Shaping a minibinder against glutathione S-transferase Mu 4

The starting design is a 69-residue minibinder that meets glutathione S-transferase Mu 4 with an N-terminal loop, several strands and a helix.

Target sequence: MAMTLGYWDIRGLAHAIRLLLEYTDSSYEEKRYTMGDAPDYDRSQWLSEKFTLGLDFPNLPYLIDGARKITQSNAILRYIARKHDLCGETEEEKIRVDILENQLMDTRMELARICYNPDFGLKKISAYMKSSRFLPTPMFC

Starting binder sequence: PVYPINDNAFLVKEGGDWVLYERDEDSDEPYIVFTANDDSVTFYNPDEFDEELLEIIFDAFMLIMELRQ

Every structure here is a model, and every verdict on binding comes from a calculation on the interface, not from an experiment.

The binder's N-terminal loop forms backbone hydrogen bonds with target Tyr7 and Trp8, and its Asp7 sits among target Arg43, Trp46, Lys50 and Asn59. Binder Phe10 rests against target Met35 and Tyr41. Binder Asn37 and Asp38 pair backbone to backbone with the target around Leu122, while the binder's helix covers a largely nonpolar surface including target Leu111, Ala112, Ile125 and Met129. All mutations are in the binder, and each mutant is made from and compared with the current lead, initially this design.

1. What does p.Arg23Phe do in a binder loop? Predicted affinity rises, and this mutant becomes the current lead. The arginine hydrogen-bonded to the backbone of target Asp40 and Tyr41, but also placed its positive charge beside target Arg43. Phenylalanine gives up those bonds and still lies against Arg43. Relief of charge repulsion probably outweighs the lost bonds, and an aromatic ring is a good neighbour for arginine.

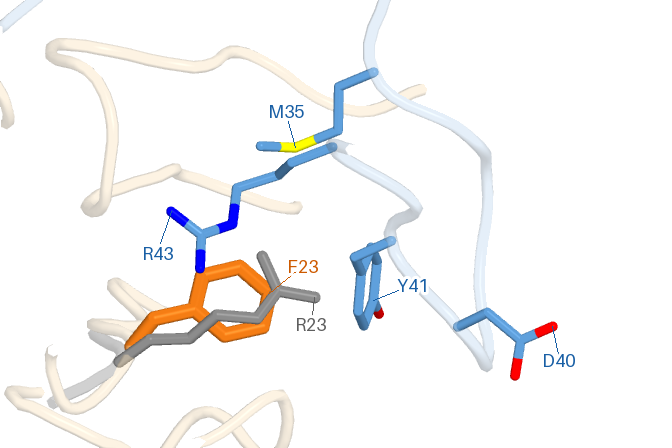
p.Arg23Phe beside target Met35, Asp40, Tyr41 and Arg43, with the old side chain gray, the new one orange and target residues blue. Each close-up shows one of several predicted models, with close polar atoms joined by dashes; the text follows the consensus of the predictions, so the two can differ.

2. How does p.Ser27Pro + p.Ala36Glu fare? The result is a large predicted loss. Loop position 27 has no stable target contact before or after. On the third strand, Ala36 touched target Leu122, whereas glutamate does not. The binder shifts, and its Asn37 and Asp38 lose their backbone pairing with the target. A charge beside leucine may be unwelcome, but proline could also distort the binder.

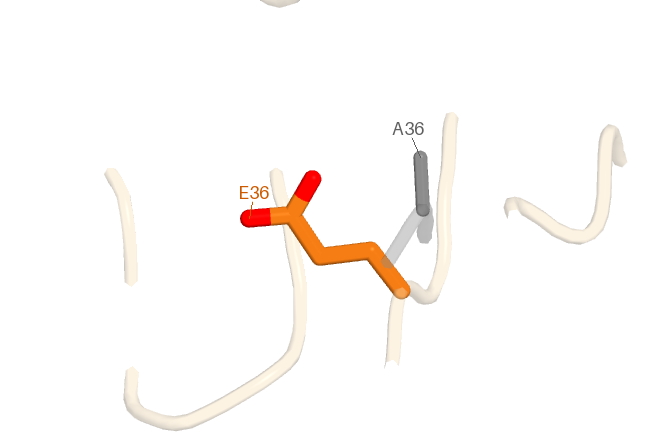
p.Ala36Glu, with the old binder overlaid on the new pose and no target residue near enough to draw.

3. What follows from p.Asp7Tyr + p.Ser40Asn? Predicted affinity falls sharply. No reliable binding pose emerges, so the new contacts cannot be read. Asp7 had a salt bridge to target Lys50 and hydrogen bonds to Arg43, Trp46 and Asn59, while binder Ser40 only grazed the target. A bulky, uncharged ring at position 7 is the likelier culprit, though the pair leaves this unproven.

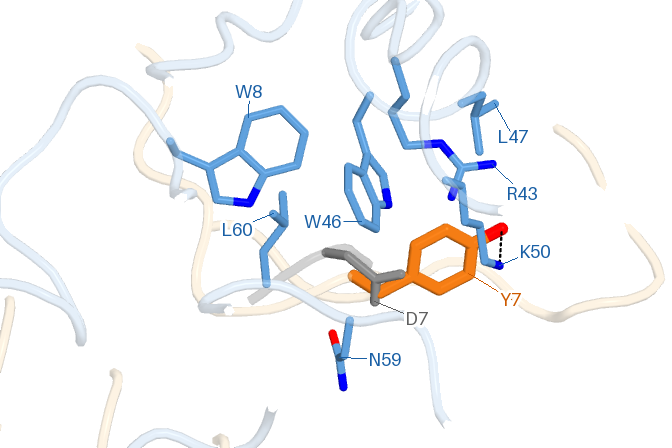
p.Asp7Tyr among target Trp8, Arg43, Trp46, Lys50, Asn59 and Leu60.

4. What about p.Ser40Met + p.Glu55Trp? Predicted affinity stays about level. Met40, on the fourth strand, remains at the fringe of target Phe120 and Gly121. In the helix, Trp55 keeps the glutamate's contact with target Arg108 and adds Met105, but the extra nonpolar contact brings this pair no net benefit.

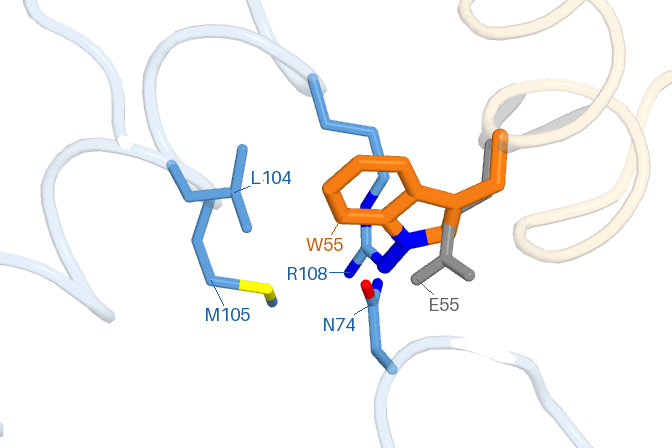
p.Glu55Trp near target Asn74, Leu104, Met105 and Arg108.

5. How does p.Ala36Val compare? There is no real predicted change. Valine touches target Leu122 as alanine did, and nearby contacts reshuffle. This strand position seems to accept either small nonpolar side chain.

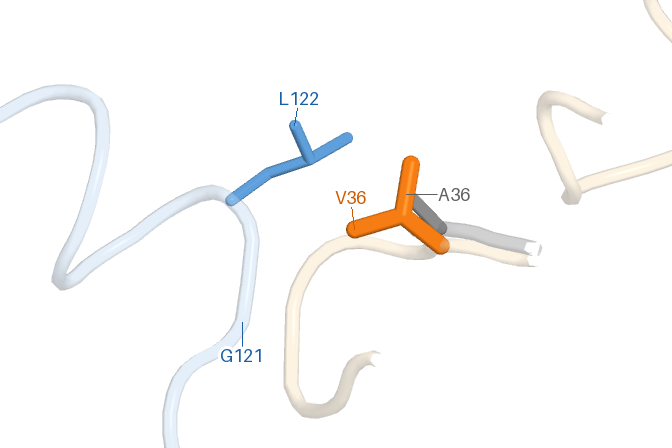
p.Ala36Val beside target Gly121 and Leu122.

6. What comes of p.Val12Ala + p.Arg68Met? The prediction hardly moves. On the first strand, alanine loses valine's contact with target Tyr41, but binder Glu14 and Pro30 now reach that ring and may compensate. At the helix end, Met68 only brushes target Leu122, against which the arginine rested.

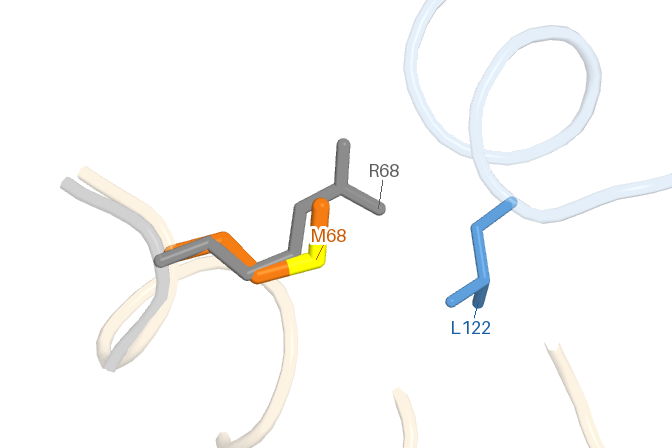
p.Arg68Met beside target Leu122.

7. What happens with p.Glu55Leu + p.Glu66Leu in the helix? Predicted affinity falls. Position 55 trades contact with target Arg108 for Met105. Glu66 formed a salt bridge with target Arg11, and Leu66 finds no lasting partner. Since tryptophan was tolerated at 55, the broken salt bridge is the more plausible cause, although neither leucine is tested alone.

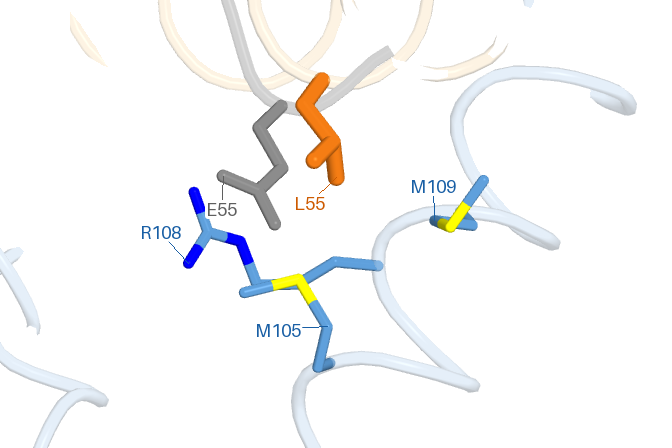
p.Glu55Leu near target Met105, Arg108 and Met109.

8. Where does p.Phe10Gln lead? This mutation brings a large predicted loss, and the model cannot place the binder with confidence. Phe10, on the first strand, lay against target Met35 and Tyr41. Polar, flexible glutamine is a poor substitute for that flat nonpolar face, which probably anchors this side of the interface and may also support the binder's fold.

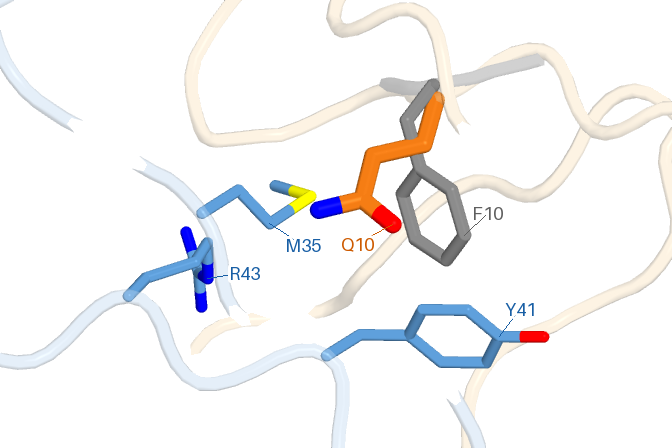
p.Phe10Gln, overlaid on the earlier design's pose, with target Met35, Tyr41 and Arg43.

9. What is the effect of p.Ser40Gly? Predicted affinity is essentially unchanged. Like serine, glycine only skims target Pro118, Phe120 and Gly121, so this side chain seems to matter little. Binder Asp38 loses its backbone bonds to target Leu122 and Lys123 without evident cost, suggesting that their loss alone does not explain mutant 2.

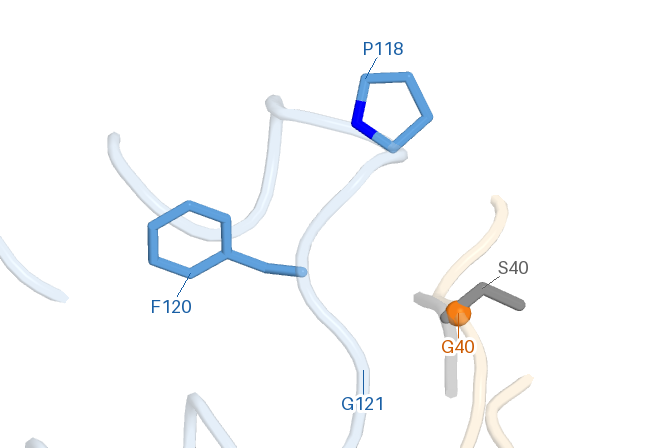
p.Ser40Gly near target Pro118, Phe120 and Gly121.

10. How does p.Phe49Arg + p.Glu55Met turn out? It gives a predicted gain, and both mutations join the current lead. Met55 reaches target Met105 and Met109 while keeping Arg108; a flexible nonpolar chain plausibly suits this methionine-rich surface. Position 49 has no persistent target contact with either residue, yet its loop neighbours Asp47 and Glu48 now engage target Tyr116. Either mutation could be responsible.

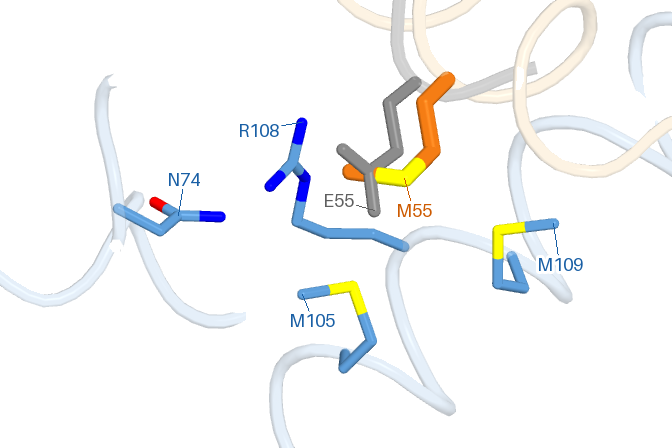
p.Glu55Met among target Asn74, Met105, Arg108 and Met109.

11. What does p.Phe61Leu do in the helix? Predicted affinity rises, making this the current lead. Phenylalanine touched target Cys115, Leu122 and Ile125, whereas leucine keeps Cys115 and turns to Leu111. Farther away, binder Asp7 gains a salt bridge to target Arg43 and a hydrogen bond to Trp46. The smaller, still hydrophobic side chain may let the whole binder settle more comfortably.

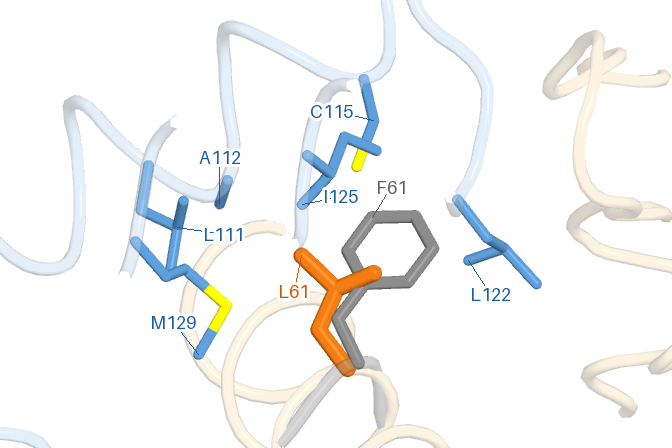
p.Phe61Leu among target Leu111, Ala112, Cys115, Leu122, Ile125 and Met129.

12. What about p.Val12Lys? Neither a predicted gain nor a loss results. Lysine preserves valine's contact with target Tyr41 and adds a hydrogen bond to it. Such a bond may be worth little where water can serve as the partner instead.

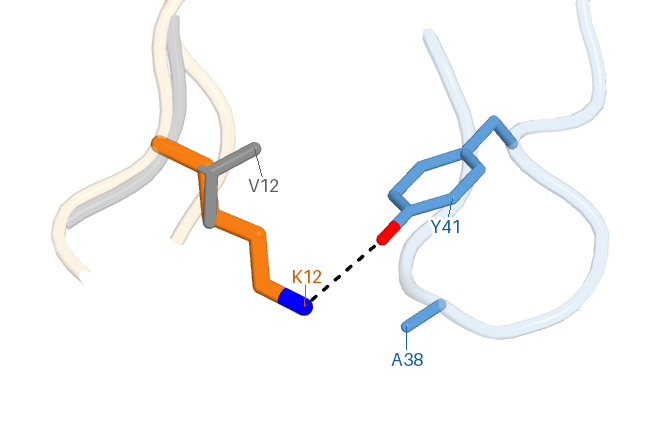
p.Val12Lys near target Ala38 and Tyr41.

13. How does p.Glu22Lys + p.Leu54Tyr fare? The pair produces a predicted loss. Position 22, on the second strand, makes no regular target contact with either charge. In the helix, Leu54 fitted against target Met109, Ala112 and Arg113. Tyrosine swaps Arg113 for Tyr116, and binder Glu48 loses its backbone bond to Tyr116. The ring may crowd this spot, though the charge reversal could contribute.

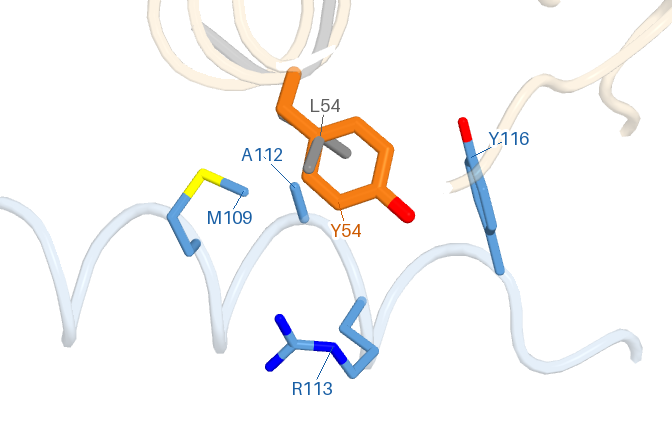
p.Leu54Tyr beside target Met109, Ala112, Arg113 and Tyr116.

14. What follows from p.Tyr21Lys? Predicted affinity holds steady. The tyrosine, on the second strand, scarcely reached target Tyr41, and lysine hydrogen-bonds to it. As at position 12, a new bond to this residue brings no apparent reward.

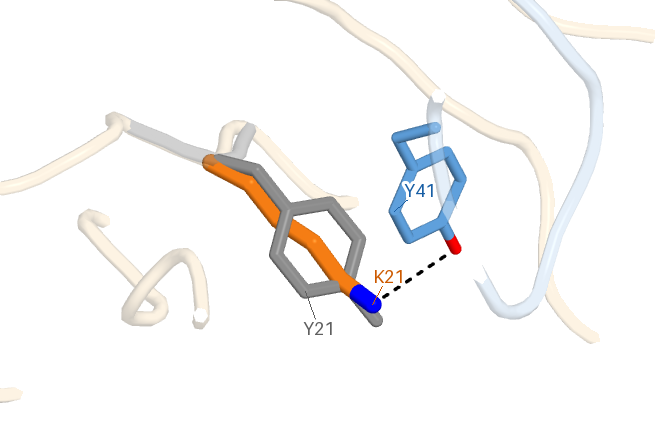
p.Tyr21Lys beside target Tyr41.

15. And p.Lys13Leu + p.Tyr21Lys together? The prediction again matches the current lead. Lys21 repeats its bond to target Tyr41, while binder position 13 stays out of the interface as lysine or leucine. Comparison with mutant 14 suggests the added mutation is neutral.

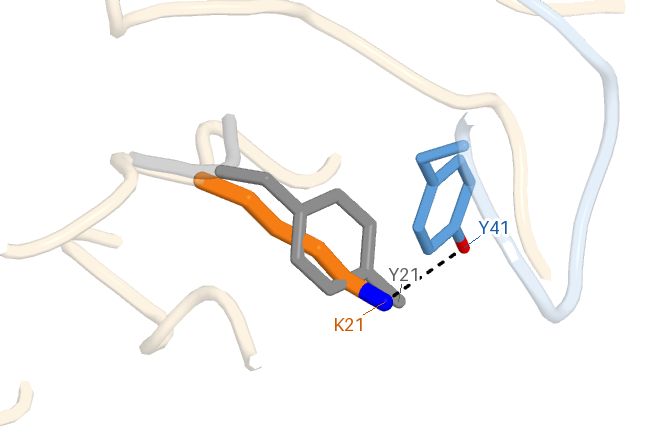
p.Tyr21Lys, in the double mutant, beside target Tyr41.

16. What does p.Arg68Met do alone? It leaves predicted affinity about where it was. As in mutant 6, methionine makes only glancing contact with target Leu122. The arginine's closer contact at the helix tip therefore looks dispensable.

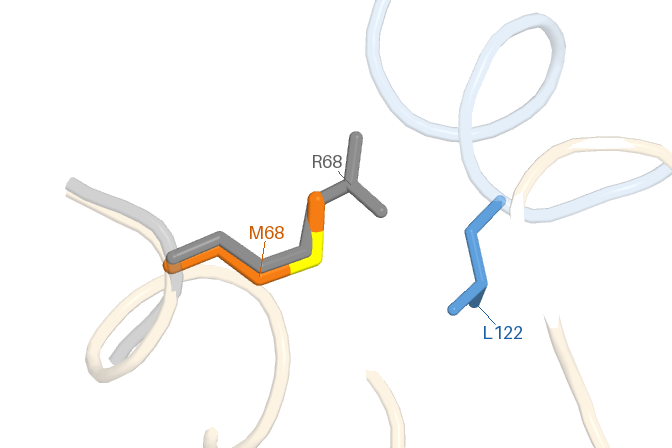
p.Arg68Met, as a single mutation, beside target Leu122.

17. What comes of p.Asn6Ser + p.Asp7Glu in the N-terminal loop? Predicted affinity falls steeply. Ser6 retains the backbone bond to target Trp8. Glu7 still reaches target Trp46 and Lys50, but loses the salt bridge to Arg43 and the backbone bonds to Arg43 and Asn59. The charge is the same, so the extra methylene probably spoils the fit, although a role for serine cannot be excluded.

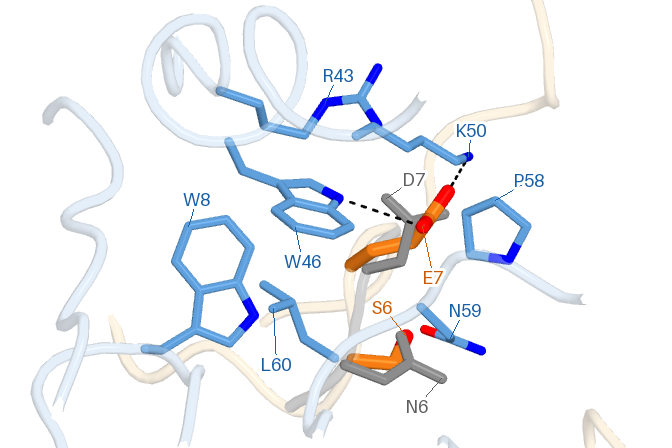
p.Asn6Ser + p.Asp7Glu near target Trp8, Arg43, Trp46, Lys50 and Asn59.

18. What happens with p.Ile5Val + p.Leu54Val? The outcome is a predicted loss. Val5 keeps the backbone bond to target Tyr7, but binder Pro4 loses target Ile10, and binder Asp7 loses its Arg43 salt bridge and Trp46 hydrogen bond. Val54 touches target Met109 and Ala112 but no longer Arg113; valine is also less suited to helices than leucine. Either shortening could be to blame.

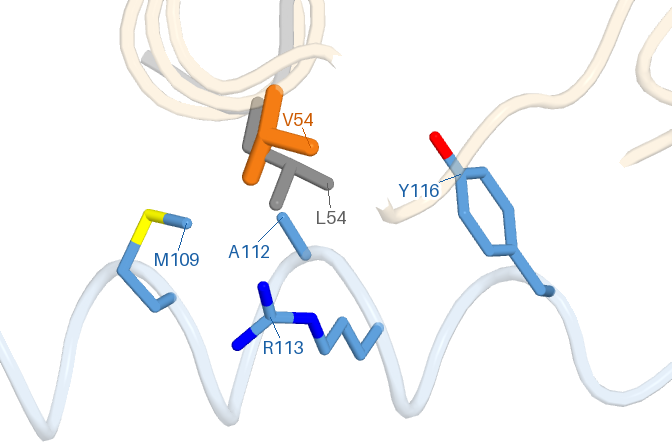
p.Leu54Val beside target Met109, Ala112, Arg113 and Tyr116.

The best design overall is mutant 11, carrying p.Arg23Phe + p.Phe49Arg + p.Glu55Met + p.Phe61Leu. It shows a large predicted gain over the start, with a confidently modelled interface in which binder Arg49 also touches target Tyr116.

Final binder sequence: PVYPINDNAFLVKEGGDWVLYEFDEDSDEPYIVFTANDDSVTFYNPDERDEELLMIIFDALMLIMELRQ

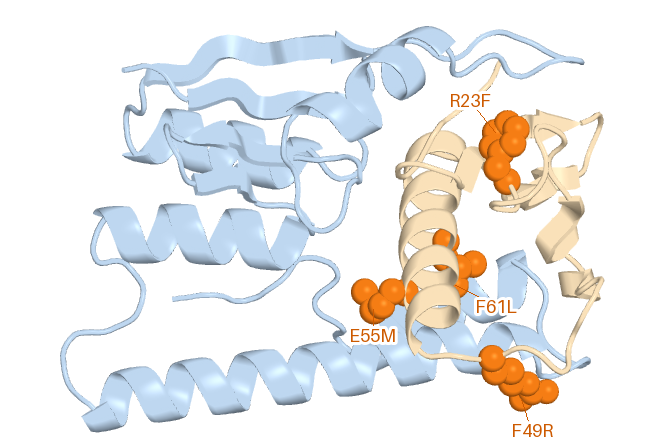
The final complex, with the target pale blue, the binder pale orange and side chains that differ from the start as orange spheres.

Against this target, the predictions favor a binder with two well-fitted regions. In the first, Asp7 supplies a short acidic side chain to target Arg43, Trp46 and Lys50, and Phe10 offers an aromatic face to target Met35 and Tyr41. At binder position 23, an uncharged ring is preferred to a positive charge beside target Arg43.

In the second, the binder's helix presents moderately sized nonpolar side chains: Leu54 to target Met109, Ala112 and Arg113, Met55 to Met105 and Met109, and Leu61 to Leu111 and Cys115. Binder Phe58, Met62 and Met65 extend this surface but are never varied. The predictions also favor keeping Glu66 opposite target Arg11 and a small nonpolar residue at binder position 36. Support for positions 7, 36, 54, 55 and 66 rests wholly or partly on paired mutations, so it is less certain.

The changes to avoid are glutamine at 10 and, more tentatively, a longer or bulkier residue at 7, a charge at 36, tyrosine or valine at 54, and loss of the acid at 66. The substitutions tried at binder positions 12, 13, 21, 40 and 68 offer no predicted gain, even when they add a hydrogen bond.